# Questions at a minibinder's interface with a nitrogenase-cofactor biosynthesis protein

The target is dinitrogenase iron-molybdenum cofactor biosynthesis protein, from Eubacteriales; the sequence shown may be one domain of it.

Target: MTYRVALASSDGIVVNRHFGKSEKFQIYEVNDEHEAKFIEERENTPSCQEFEHSEEALLKTIKVIKDCRVVFVSRIGAGAYDELRRHGIEAFEMVREVNEIIEKLKKTNIKYLS

Starting minibinder: NIRLIMLTIVFELLLEFDFELDDEESAAAFEYMHEVMREYHATVGDDFDAEEFRSYLRRKLRAWLREYRAQ

Structure prediction before any mutation:
């Protein structure tokens, strides 16, 4: 099984951005054969900056990572969390190194995280 | 959101315990933690406390790993 992971990071090293404030997502591809590779960095217009139309900005942000199975962020609001789940994306809140998270995911079958 | 909190704690404990590169043990540990999560949530309901859950799950996982590895 191969899946994609999004990580909200300003420097590509640490998950350090609130989902609604993230300008960048690191994208990795991971499988349950202990392999992972960096795919790309994706740019995003933060959803919290569009005051009156935050729902539309939220859906645009979700579209940026729609091909991902999971997303790691430092914080996420309940509404955004629920919307991600409606799109088949599970979110986790943690401030940790990207490589630490990816190395653990390589050792773990992601289908058990949902 | 209780689900977000519980699943994040599950993943953090997986990081903490630094499991071997044995897919069978890791998969079994995940299944056990999900079972504990469901039982805990059914027991406490709205009285859920994140730090109490973290402590409970850590204790249960340690005990489970000891038994699993002894077999």
């Amino acid at each position: 099984m191969t899946y994609r992971v999004a990580l909200a990071s300003s420097d590509g090293i640490v998950v350090n951005r609130h989902f609604g404030k993230s300008e960048k997502f690191q994208i990795y591809e991971v499988n349950d054969e202990h392999e992972a590779k960096f795919i790309e960095e994706r740019e995003n217009t933060p959803s919290c900056q569009e005051f009156e139309h935050s729902e539309e900005a939220l859906l645009k942000t979700i579209k940026v990572i729609k091909d991902c199975r999971v997303v790691f962020v430092s914080r996420i609001g309940a509404g955004a969390y629920d919307e991600l789940r409606r799109h088949g994306i599970e979110a986790f809140e943690m401030v940790r190194e990207v490589n630490e998270i990816i190395e653990k995911l390589k050792k773990t079958n992601i289908k058990y995280l949902s | 959101n209780i689900r977000l909190i519980m699943l994040t704690i599950v993943f953090e404990l997986l990081l903490e315990f630094d499991f071997e590169l044995d897919d069978e043990e890791s998969a079994a540990a995940f299944e056990y933690m999900h079972e504990v999560m469901r039982e805990y949530h059914a027991t406490v309901g709205d009285d859920f406390d994140a730090e109490e859950f973290r402590s409970y799950l850590r204790r249960k996982l340690r005990a489970w790993l000891r038994e699993y590895r002894a077999q």

Every structure and every effect described here is computed, and no binding has been measured.

## Helix 1 along the target's strands

Thr8 sits on the binder's helix 1, where its side chain hydrogen-bonds to the backbone of the target's Glu93. Does T8S give this binder better affinity for the target than the baseline, here the starting design, has?

Yes, better predicted affinity, and Ser8 joins the baseline. Ser8 keeps the hydrogen bond and now also packs against Glu93. Elsewhere, the binder's Glu12 gains a salt bridge with the target's Arg96, and Leu15 reaches Glu100. Serine keeps the hydroxyl while shedding a methyl group, which probably allows a closer fit.

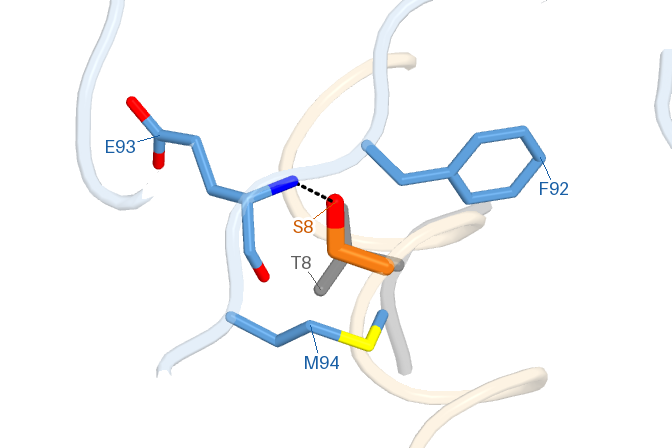
T8S in close-up, with the old side chain gray, the new one orange, and the target's Phe92, Glu93 and Met94 blue. In every panel, a dashed line is a polar contact in that particular model; the discussion ignores those that don't recur across predictions.

Leu4, also on helix 1, packs on the target's Ile76, Tyr81, Phe92 and Glu93. Phe30, on helix 2, packs on Thr108 and Tyr112. In which direction does L4P + F30Y shift affinity for the target?

Downward; affinity likely drops, and by a lot. The baseline stays as it was. The prediction finds no reliable placement for this variant, so its new contacts cannot be read. Proline tends to disrupt helices, which may be part of the trouble, but the two replacements are not separated.

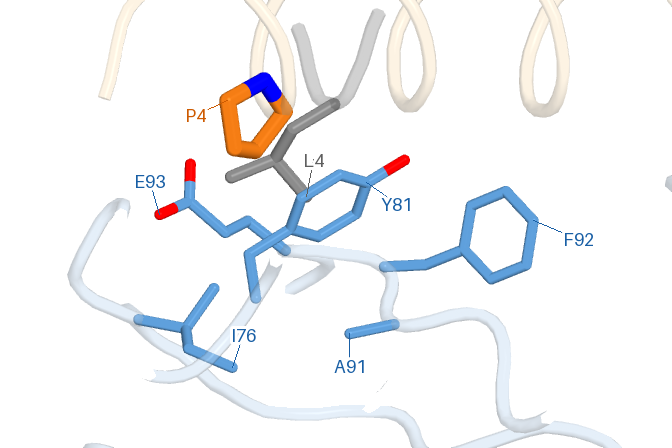
L4P in close-up, with the target's Ile76, Tyr81, Ala91, Phe92 and Glu93.

Phe11 lies at the center of helix 1's contact surface, against the target's Phe72, Phe92, Met94, Ile101, Lys104, Leu105 and Leu113. Phe30 still packs on Thr108 and Tyr112. Is the F11L + F30I variant a stronger or weaker binder than the baseline?

Weaker, by a wide margin in the predictions, so both phenylalanines stay. Again no dependable pose emerges. Each replacement trades an aromatic ring for a smaller aliphatic side chain, and the likely cost is lost hydrophobic contact, though the pair does not show which position matters more.

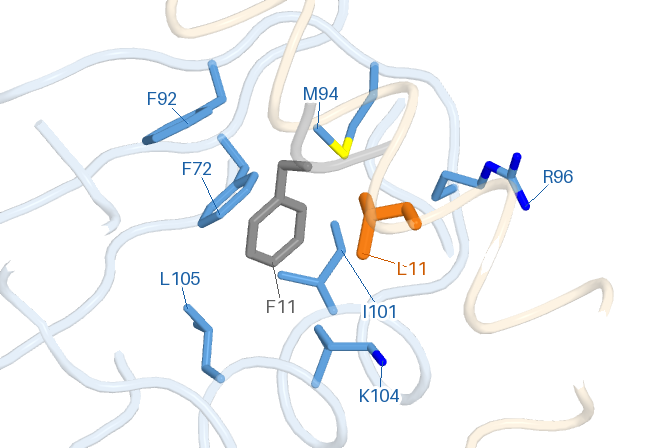
F11L in close-up, the variant laid onto the baseline's pose, with the target's Phe72, Phe92, Met94, Arg96, Ile101, Lys104 and Leu105.

Ser8 holds the backbone of the target's Glu93 through its side chain, and Glu12, further along helix 1, forms a salt bridge with Arg96. Does S8A + E12Y give better affinity than the baseline has?

No, much poorer predicted affinity, and neither replacement is kept. The modelled complex is too uncertain to show what Ala8 and Tyr12 touch. Alanine has no hydroxyl to hydrogen-bond and tyrosine has no negative charge to offer Arg96, so both losses plausibly contribute.

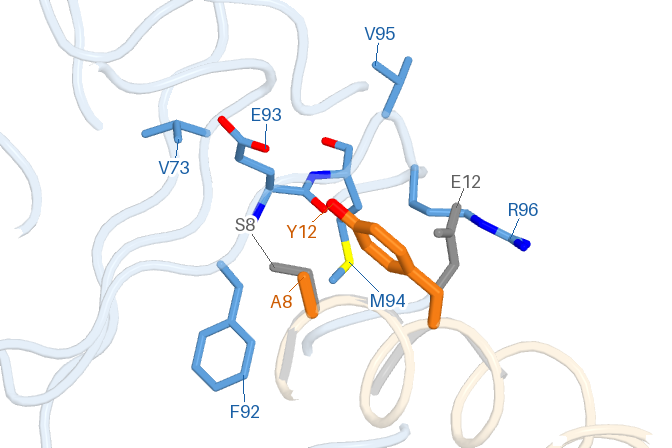
S8A and E12Y in close-up, the variant laid onto the baseline's pose, with the target's Val73, Phe92, Glu93, Met94, Val95 and Arg96.

## The binder's first residues and the loop after helix 1

Arg3, near the start of helix 1, hydrogen-bonds to the target's Tyr81, packs on Tyr81 and Arg85, and forms a salt bridge with Glu90, despite the like charge of Arg85 nearby. Asp18, in the loop after the helix, only grazes Lys107. Predict the direction in which R3E + D18E shifts affinity.

Downward, and steeply; affinity likely drops, leaving the baseline unchanged. The binder moves to a different pose, where Glu3 makes only slight contact with Leu113 and Glu18 only brushes Lys104. Leu4 loses Phe92, and Leu7 loses both Glu90 and Phe92. Reversing the charge at position 3 removes the attraction to Glu90, a probable contributor.

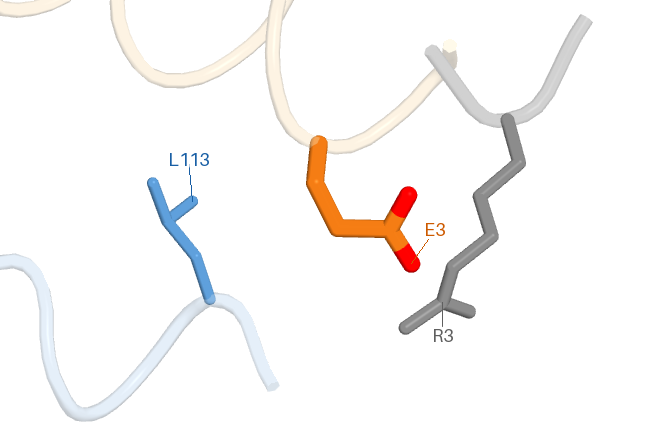
R3E in close-up, the old binder laid onto the new pose, with the target's Leu113.

Leu15, near the end of helix 1, packs on the target's Arg96, Glu100 and Lys104. Leu21, in the following loop, has marginal contact with Lys107. Is the L15Q + L21F variant a stronger or weaker binder than the baseline?

Much weaker, according to the predictions; Leu15 and Leu21 remain. No trustworthy arrangement is found for either new side chain. Glutamine is polar where leucine is hydrophobic, which may cost packing at position 15, but the share due to L21F is unknown.

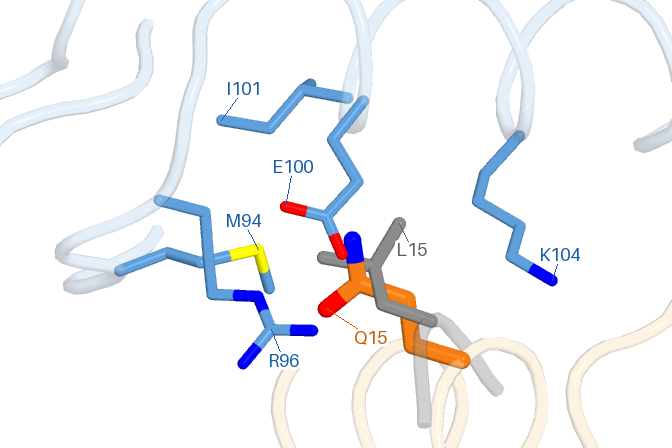
L15Q in close-up, with the target's Met94, Arg96, Glu100, Ile101 and Lys104.

Asn1, in the loop before helix 1, packs on the target's Tyr81. Arg3 makes its hydrogen bond to the same tyrosine and its salt bridge with Glu90. Does N1F + R3W give this binder better affinity than the baseline has?

No, far poorer predicted affinity, and the original pair is retained. The variant's position on the target stays unresolved. Tryptophan is large and aromatic but carries no positive charge for Glu90, a likely loss; what Phe1 does on its own is not revealed.

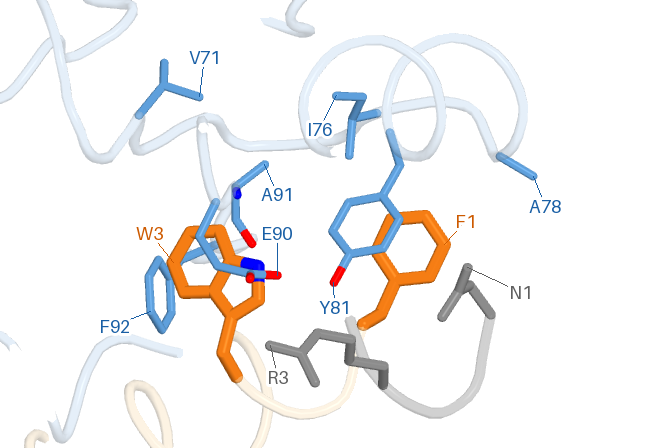
N1F and R3W in close-up, the variant laid onto the baseline's pose, with the target's Val71, Ile76, Ala78, Tyr81, Glu90, Ala91 and Phe92.

With Arg3 still bound to Tyr81 and Glu90, and Asp18 still just touching Lys107, which way does R3H + D18E shift affinity for the target?

Downward; affinity likely drops, plainly though not drastically, and the baseline stands. His3 hydrogen-bonds to Arg85 but loses the contacts with Tyr81 and Glu90. Glu18 lies near Glu100, a like charge. Glu12 loses its salt bridge with Arg96, while Phe30 exchanges Tyr112 for Leu113. Since D18E also accompanies R3E, the milder drop here suggests that histidine is less harmful than glutamate at position 3.

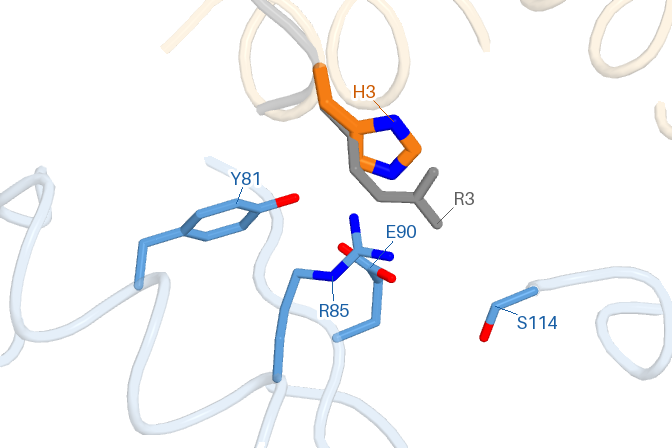
R3H in close-up, with the target's Tyr81, Arg85, Glu90 and Ser114.

Asp18 has only faint contact with the target's Lys107 in this baseline. Replaced alone, is the D18F variant a stronger or weaker binder?

Weaker, and predicted to be far so; Asp18 stays. The complex cannot be placed with confidence. Here the effect belongs to one replacement: phenylalanine swaps a small, negatively charged side chain for a bulky, uncharged one beside a lysine, a probable mismatch in both size and charge.

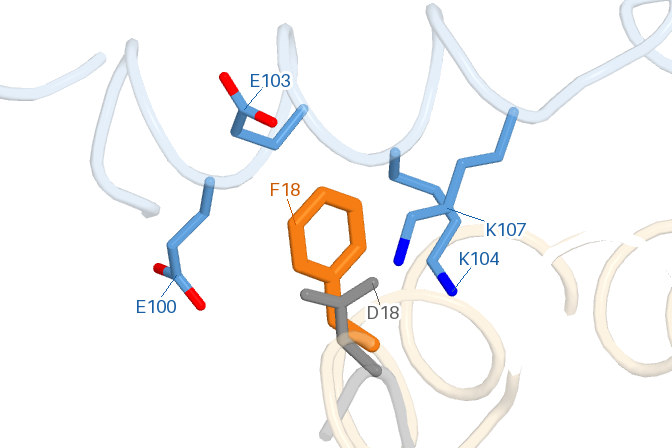
D18F in close-up, the variant laid onto the baseline's pose, with the target's Glu100, Glu103, Lys104 and Lys107.

## Helix 1 from end to end

Leu15 packs on the target's Arg96, Glu100 and Lys104, while Glu51, on helix 3, has no steady contact with the target. Does L15I + E51D give better affinity than the baseline has?

Yes, better predicted affinity, and both replacements enter the baseline. Ile15 packs on Ile101 and Lys104, and Asp51 lightly touches Arg75. Phe19 gains a backbone hydrogen bond to Lys104, and Asp23 gains one to Tyr112. Other contacts disappear, including those of Arg3 with Tyr81 and Leu14 with Lys104. Isoleucine keeps position 15 hydrophobic, but the mixed contacts do not explain the gain or assign it to either replacement.

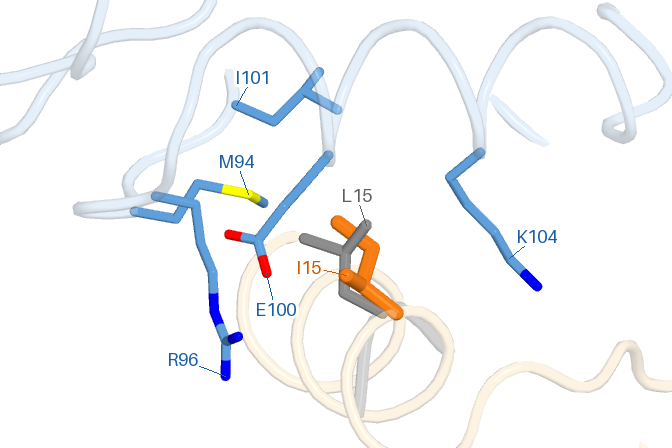
L15I in close-up, with the target's Met94, Arg96, Glu100, Ile101 and Lys104.

Leu4 packs on the target's Ile76, Tyr81, Phe92 and Glu93. Predict the direction in which L4F, made alone, shifts affinity.

Downward; affinity likely drops sharply, so leucine is kept. Phe4 still packs on Ile76, Tyr81 and Glu93 but loses Phe92. Arg3 loses its packing on Arg85, and Glu12 its salt bridge with Arg96. The larger aromatic side chain probably fits this site less well than leucine.

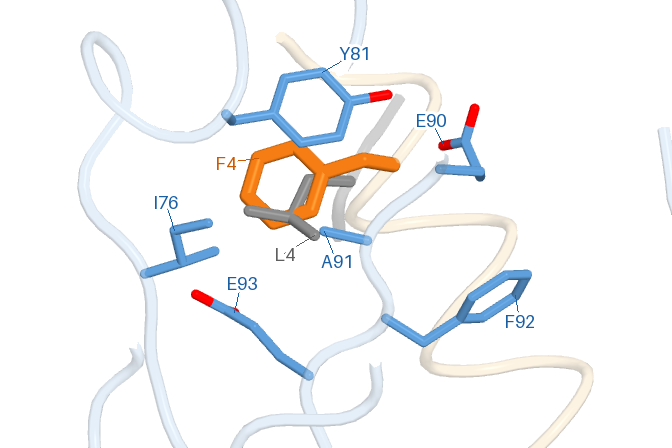
L4F in close-up, with the target's Ile76, Tyr81, Glu90, Ala91, Phe92 and Glu93.

Leu7 packs on the target's Glu90 and Phe92. Phe11 packs on Phe72, Phe92, Met94, Lys104, Leu105 and Leu113. Is the L7I + F11D variant a stronger or weaker binder than the baseline?

Weaker, with a large predicted loss, and the baseline is untouched. No settled pose is available to show the new contacts. Aspartate puts a negative charge among mostly hydrophobic target residues, a likely source of harm, while the effect of L7I remains hidden.

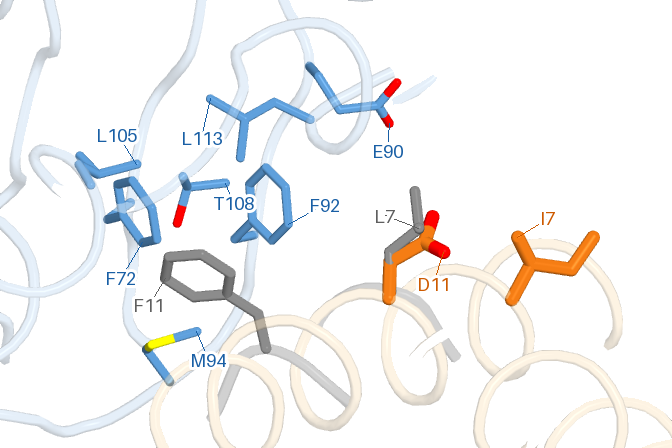
L7I and F11D in close-up, the variant laid onto the baseline's pose, with the target's Phe72, Glu90, Phe92, Met94, Leu105, Thr108 and Leu113.

Glu16, on helix 1, forms a salt bridge with the target's Arg96, and Glu20, in the loop beyond, packs on Lys107. Does E16Q + E20K improve on the baseline's affinity?

No, poorer predicted affinity, by a clear but not extreme step. Both glutamates stay. Gln16 barely reaches Arg96, and Lys20 has no steady target contact. The backbone hydrogen bond from Phe19 to Lys104 is also lost. Both replacements remove negative charge near basic target residues, which probably weakens the attraction.

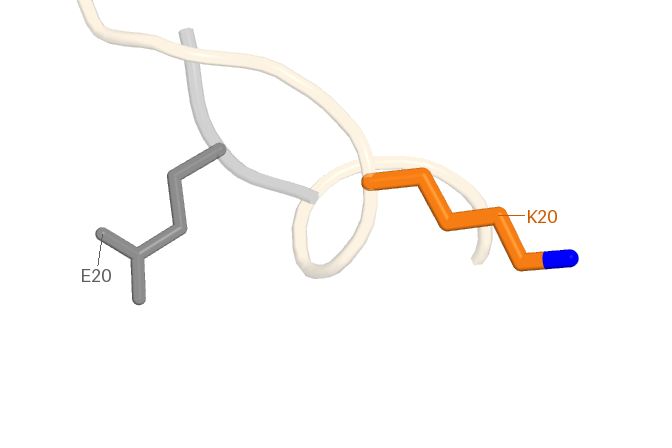
E20K in close-up, the old binder laid onto the new pose, with no target residue close enough to be drawn.

## The binder's outer contacts and helix 3

Asn1 packs on the target's Tyr81, and Phe19, in the loop after helix 1, makes a backbone hydrogen bond to Lys104. Which way does N1W + F19E shift affinity?

Downward; affinity likely drops, a plain loss, and the baseline is unchanged. Trp1 packs on Ile76, Gly77 and Ala78, while Glu19 has no steady contact. Asp18 gains a salt bridge with Lys104, but Glu12 loses its packing on Met94 and Arg96. The gains evidently do not compensate, and the contacts do not identify which replacement is responsible.

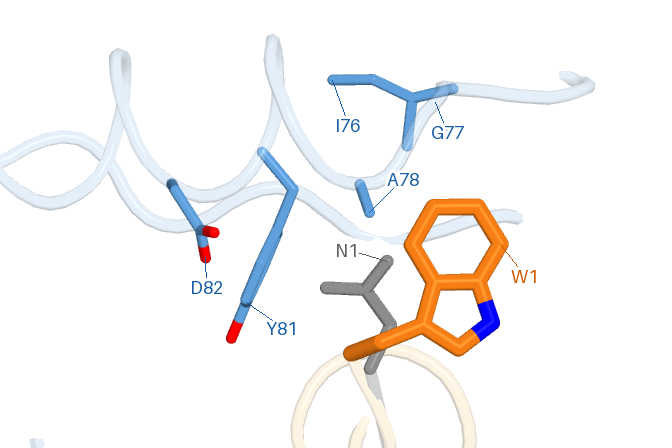
N1W in close-up, with the target's Ile76, Gly77, Ala78, Tyr81 and Asp82.

Leu14, on helix 1, slightly touches the target's Lys104. Arg66, on helix 3, has no steady target contact. Is the L14M + R66K variant stronger or weaker than the baseline?

Neither; it is predicted to be about on par, and the baseline is left alone. Met14 packs on Lys104 and makes a backbone hydrogen bond to it, while Lys66 remains without steady contact. Methionine stays hydrophobic and lysine stays positive, so the similar chemistry may explain the small effect.

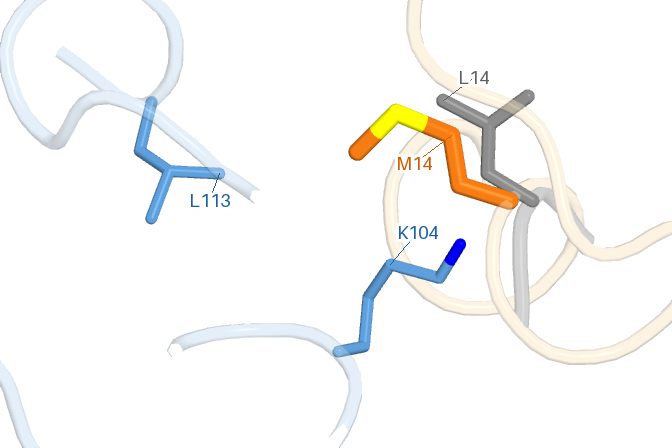
L14M in close-up, with the target's Lys104 and Leu113.

Leu14 is still only lightly in contact with Lys104. On helix 3, Arg54 forms a salt bridge with the target's Glu93 and packs on Arg75, although those two arginines carry like charges. Does L14I + R54Y give better affinity than the baseline has?

No, much poorer predicted affinity, and neither replacement is carried forward. The predicted complex gives no reliable contacts. Tyrosine lacks the positive charge that pairs with Glu93, a plausible cause, but L14I cannot be cleared.

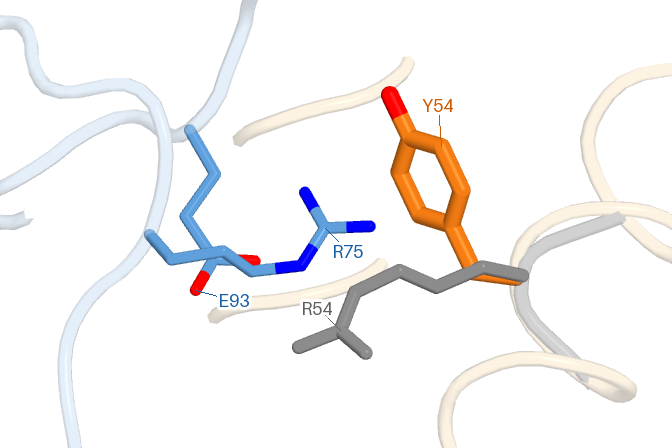
R54Y in close-up, the variant laid onto the baseline's pose, with the target's Arg75 and Glu93.

## Helix 1 and the start of helix 2

Ser8 hydrogen-bonds through its side chain to the backbone of the target's Glu93, and Ile15 packs on Ile101 and Lys104. Predict the direction in which S8T + I15R shifts affinity.

Downward; affinity likely drops heavily, so serine and isoleucine stay. The variant finds no convincing pose. Thr8 already appeared in the starting design, which does form a modelled interface, so I15R may bear more of the loss: it places a positive charge near Lys104.

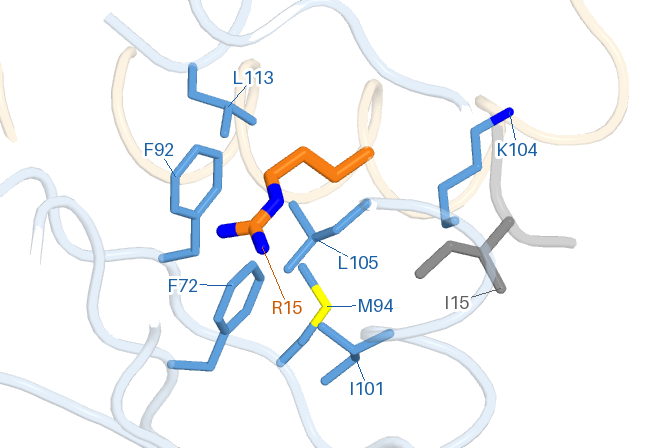
I15R in close-up, the variant laid onto the baseline's pose, with the target's Phe72, Phe92, Met94, Ile101, Lys104, Leu105 and Leu113.

Leu7 packs on the target's Glu90 and Phe92. Asp23, on helix 2, packs on Tyr112 and hydrogen-bonds to it. Is the L7A + D23E variant a stronger or weaker binder than the baseline?

Stronger, by a plain predicted margin, and both replacements are adopted. Ala7 keeps only Phe92, and Glu23 packs on Tyr112 without the hydrogen bond. Meanwhile Phe11 gains Thr108, Ser26 gains Tyr112 and Phe30 gains Leu113. The smaller alanine may let neighboring residues settle closer, but the two replacements are not separated.

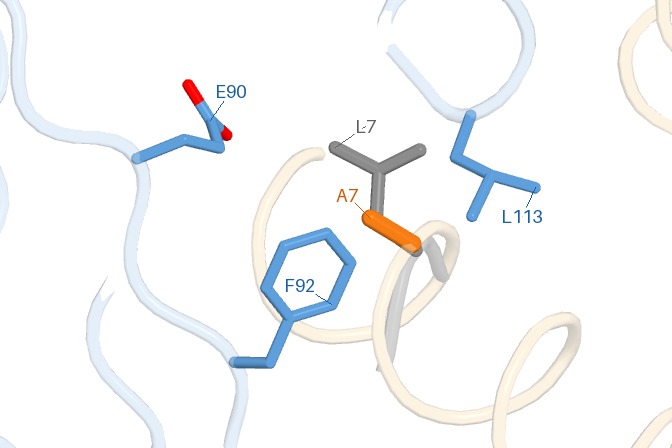
L7A in close-up, with the target's Glu90, Phe92 and Leu113.

This last variant is the overall best, predicted to bind far better than the starting design. It carries T8S + L15I + E51D + L7A + D23E.

Final minibinder: NIRLIMASIVFELLIEFDFELDEEESAAAFEYMHEVMREYHATVGDDFDADEFRSYLRRKLRAWLREYRAQ

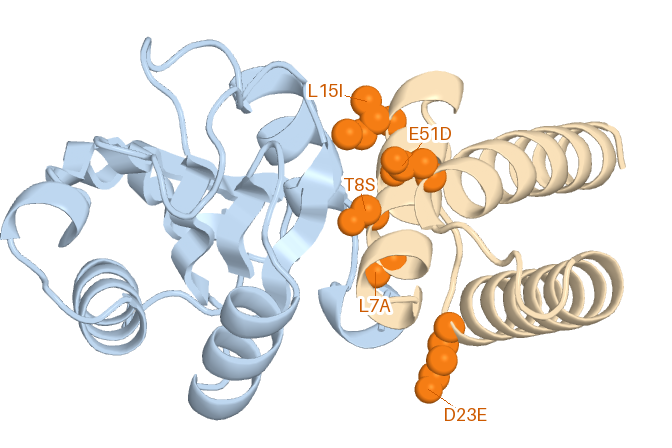
The whole final complex, with the target pale blue, the binder pale orange, and the side chains that differ from the start shown as orange spheres.

## What this target wants from a binder

The predictions favor a helix 1 with a hydrophobic face. Phe11 is its center, packed among the target's Phe72, Phe92, Met94, Leu105 and Leu113; leucine and aspartate there both accompany large losses, though never alone. Leucine suits position 4, where phenylalanine alone is much worse. Position 15 favors leucine or isoleucine over glutamine or arginine, again with companion replacements in play. Position 7 accepts alanine in the best design.

Around that face, polar groups need partners. A small hydroxyl side chain at position 8 suits Glu93's backbone, with serine predicted better than threonine. Arg3 and Arg54 lie near acidic residues, Glu90 and Glu93, and losing either positive charge accompanies a predicted loss. Glu12, Glu16, Asp18 and Glu20 face the target's basic Arg96, Lys104 and Lys107, so negative charge is favored there. Of these, only Asp18 is tested alone, and only against phenylalanine.

On helix 2, Phe30 is worth keeping near Tyr112 and Leu113, although its replacements always come with others. What the predictions advise against is proline within helix 1, charge in the hydrophobic center, and bulk added without regard to fit: Trp1 makes new contacts, yet its variant is still predicted to bind less well.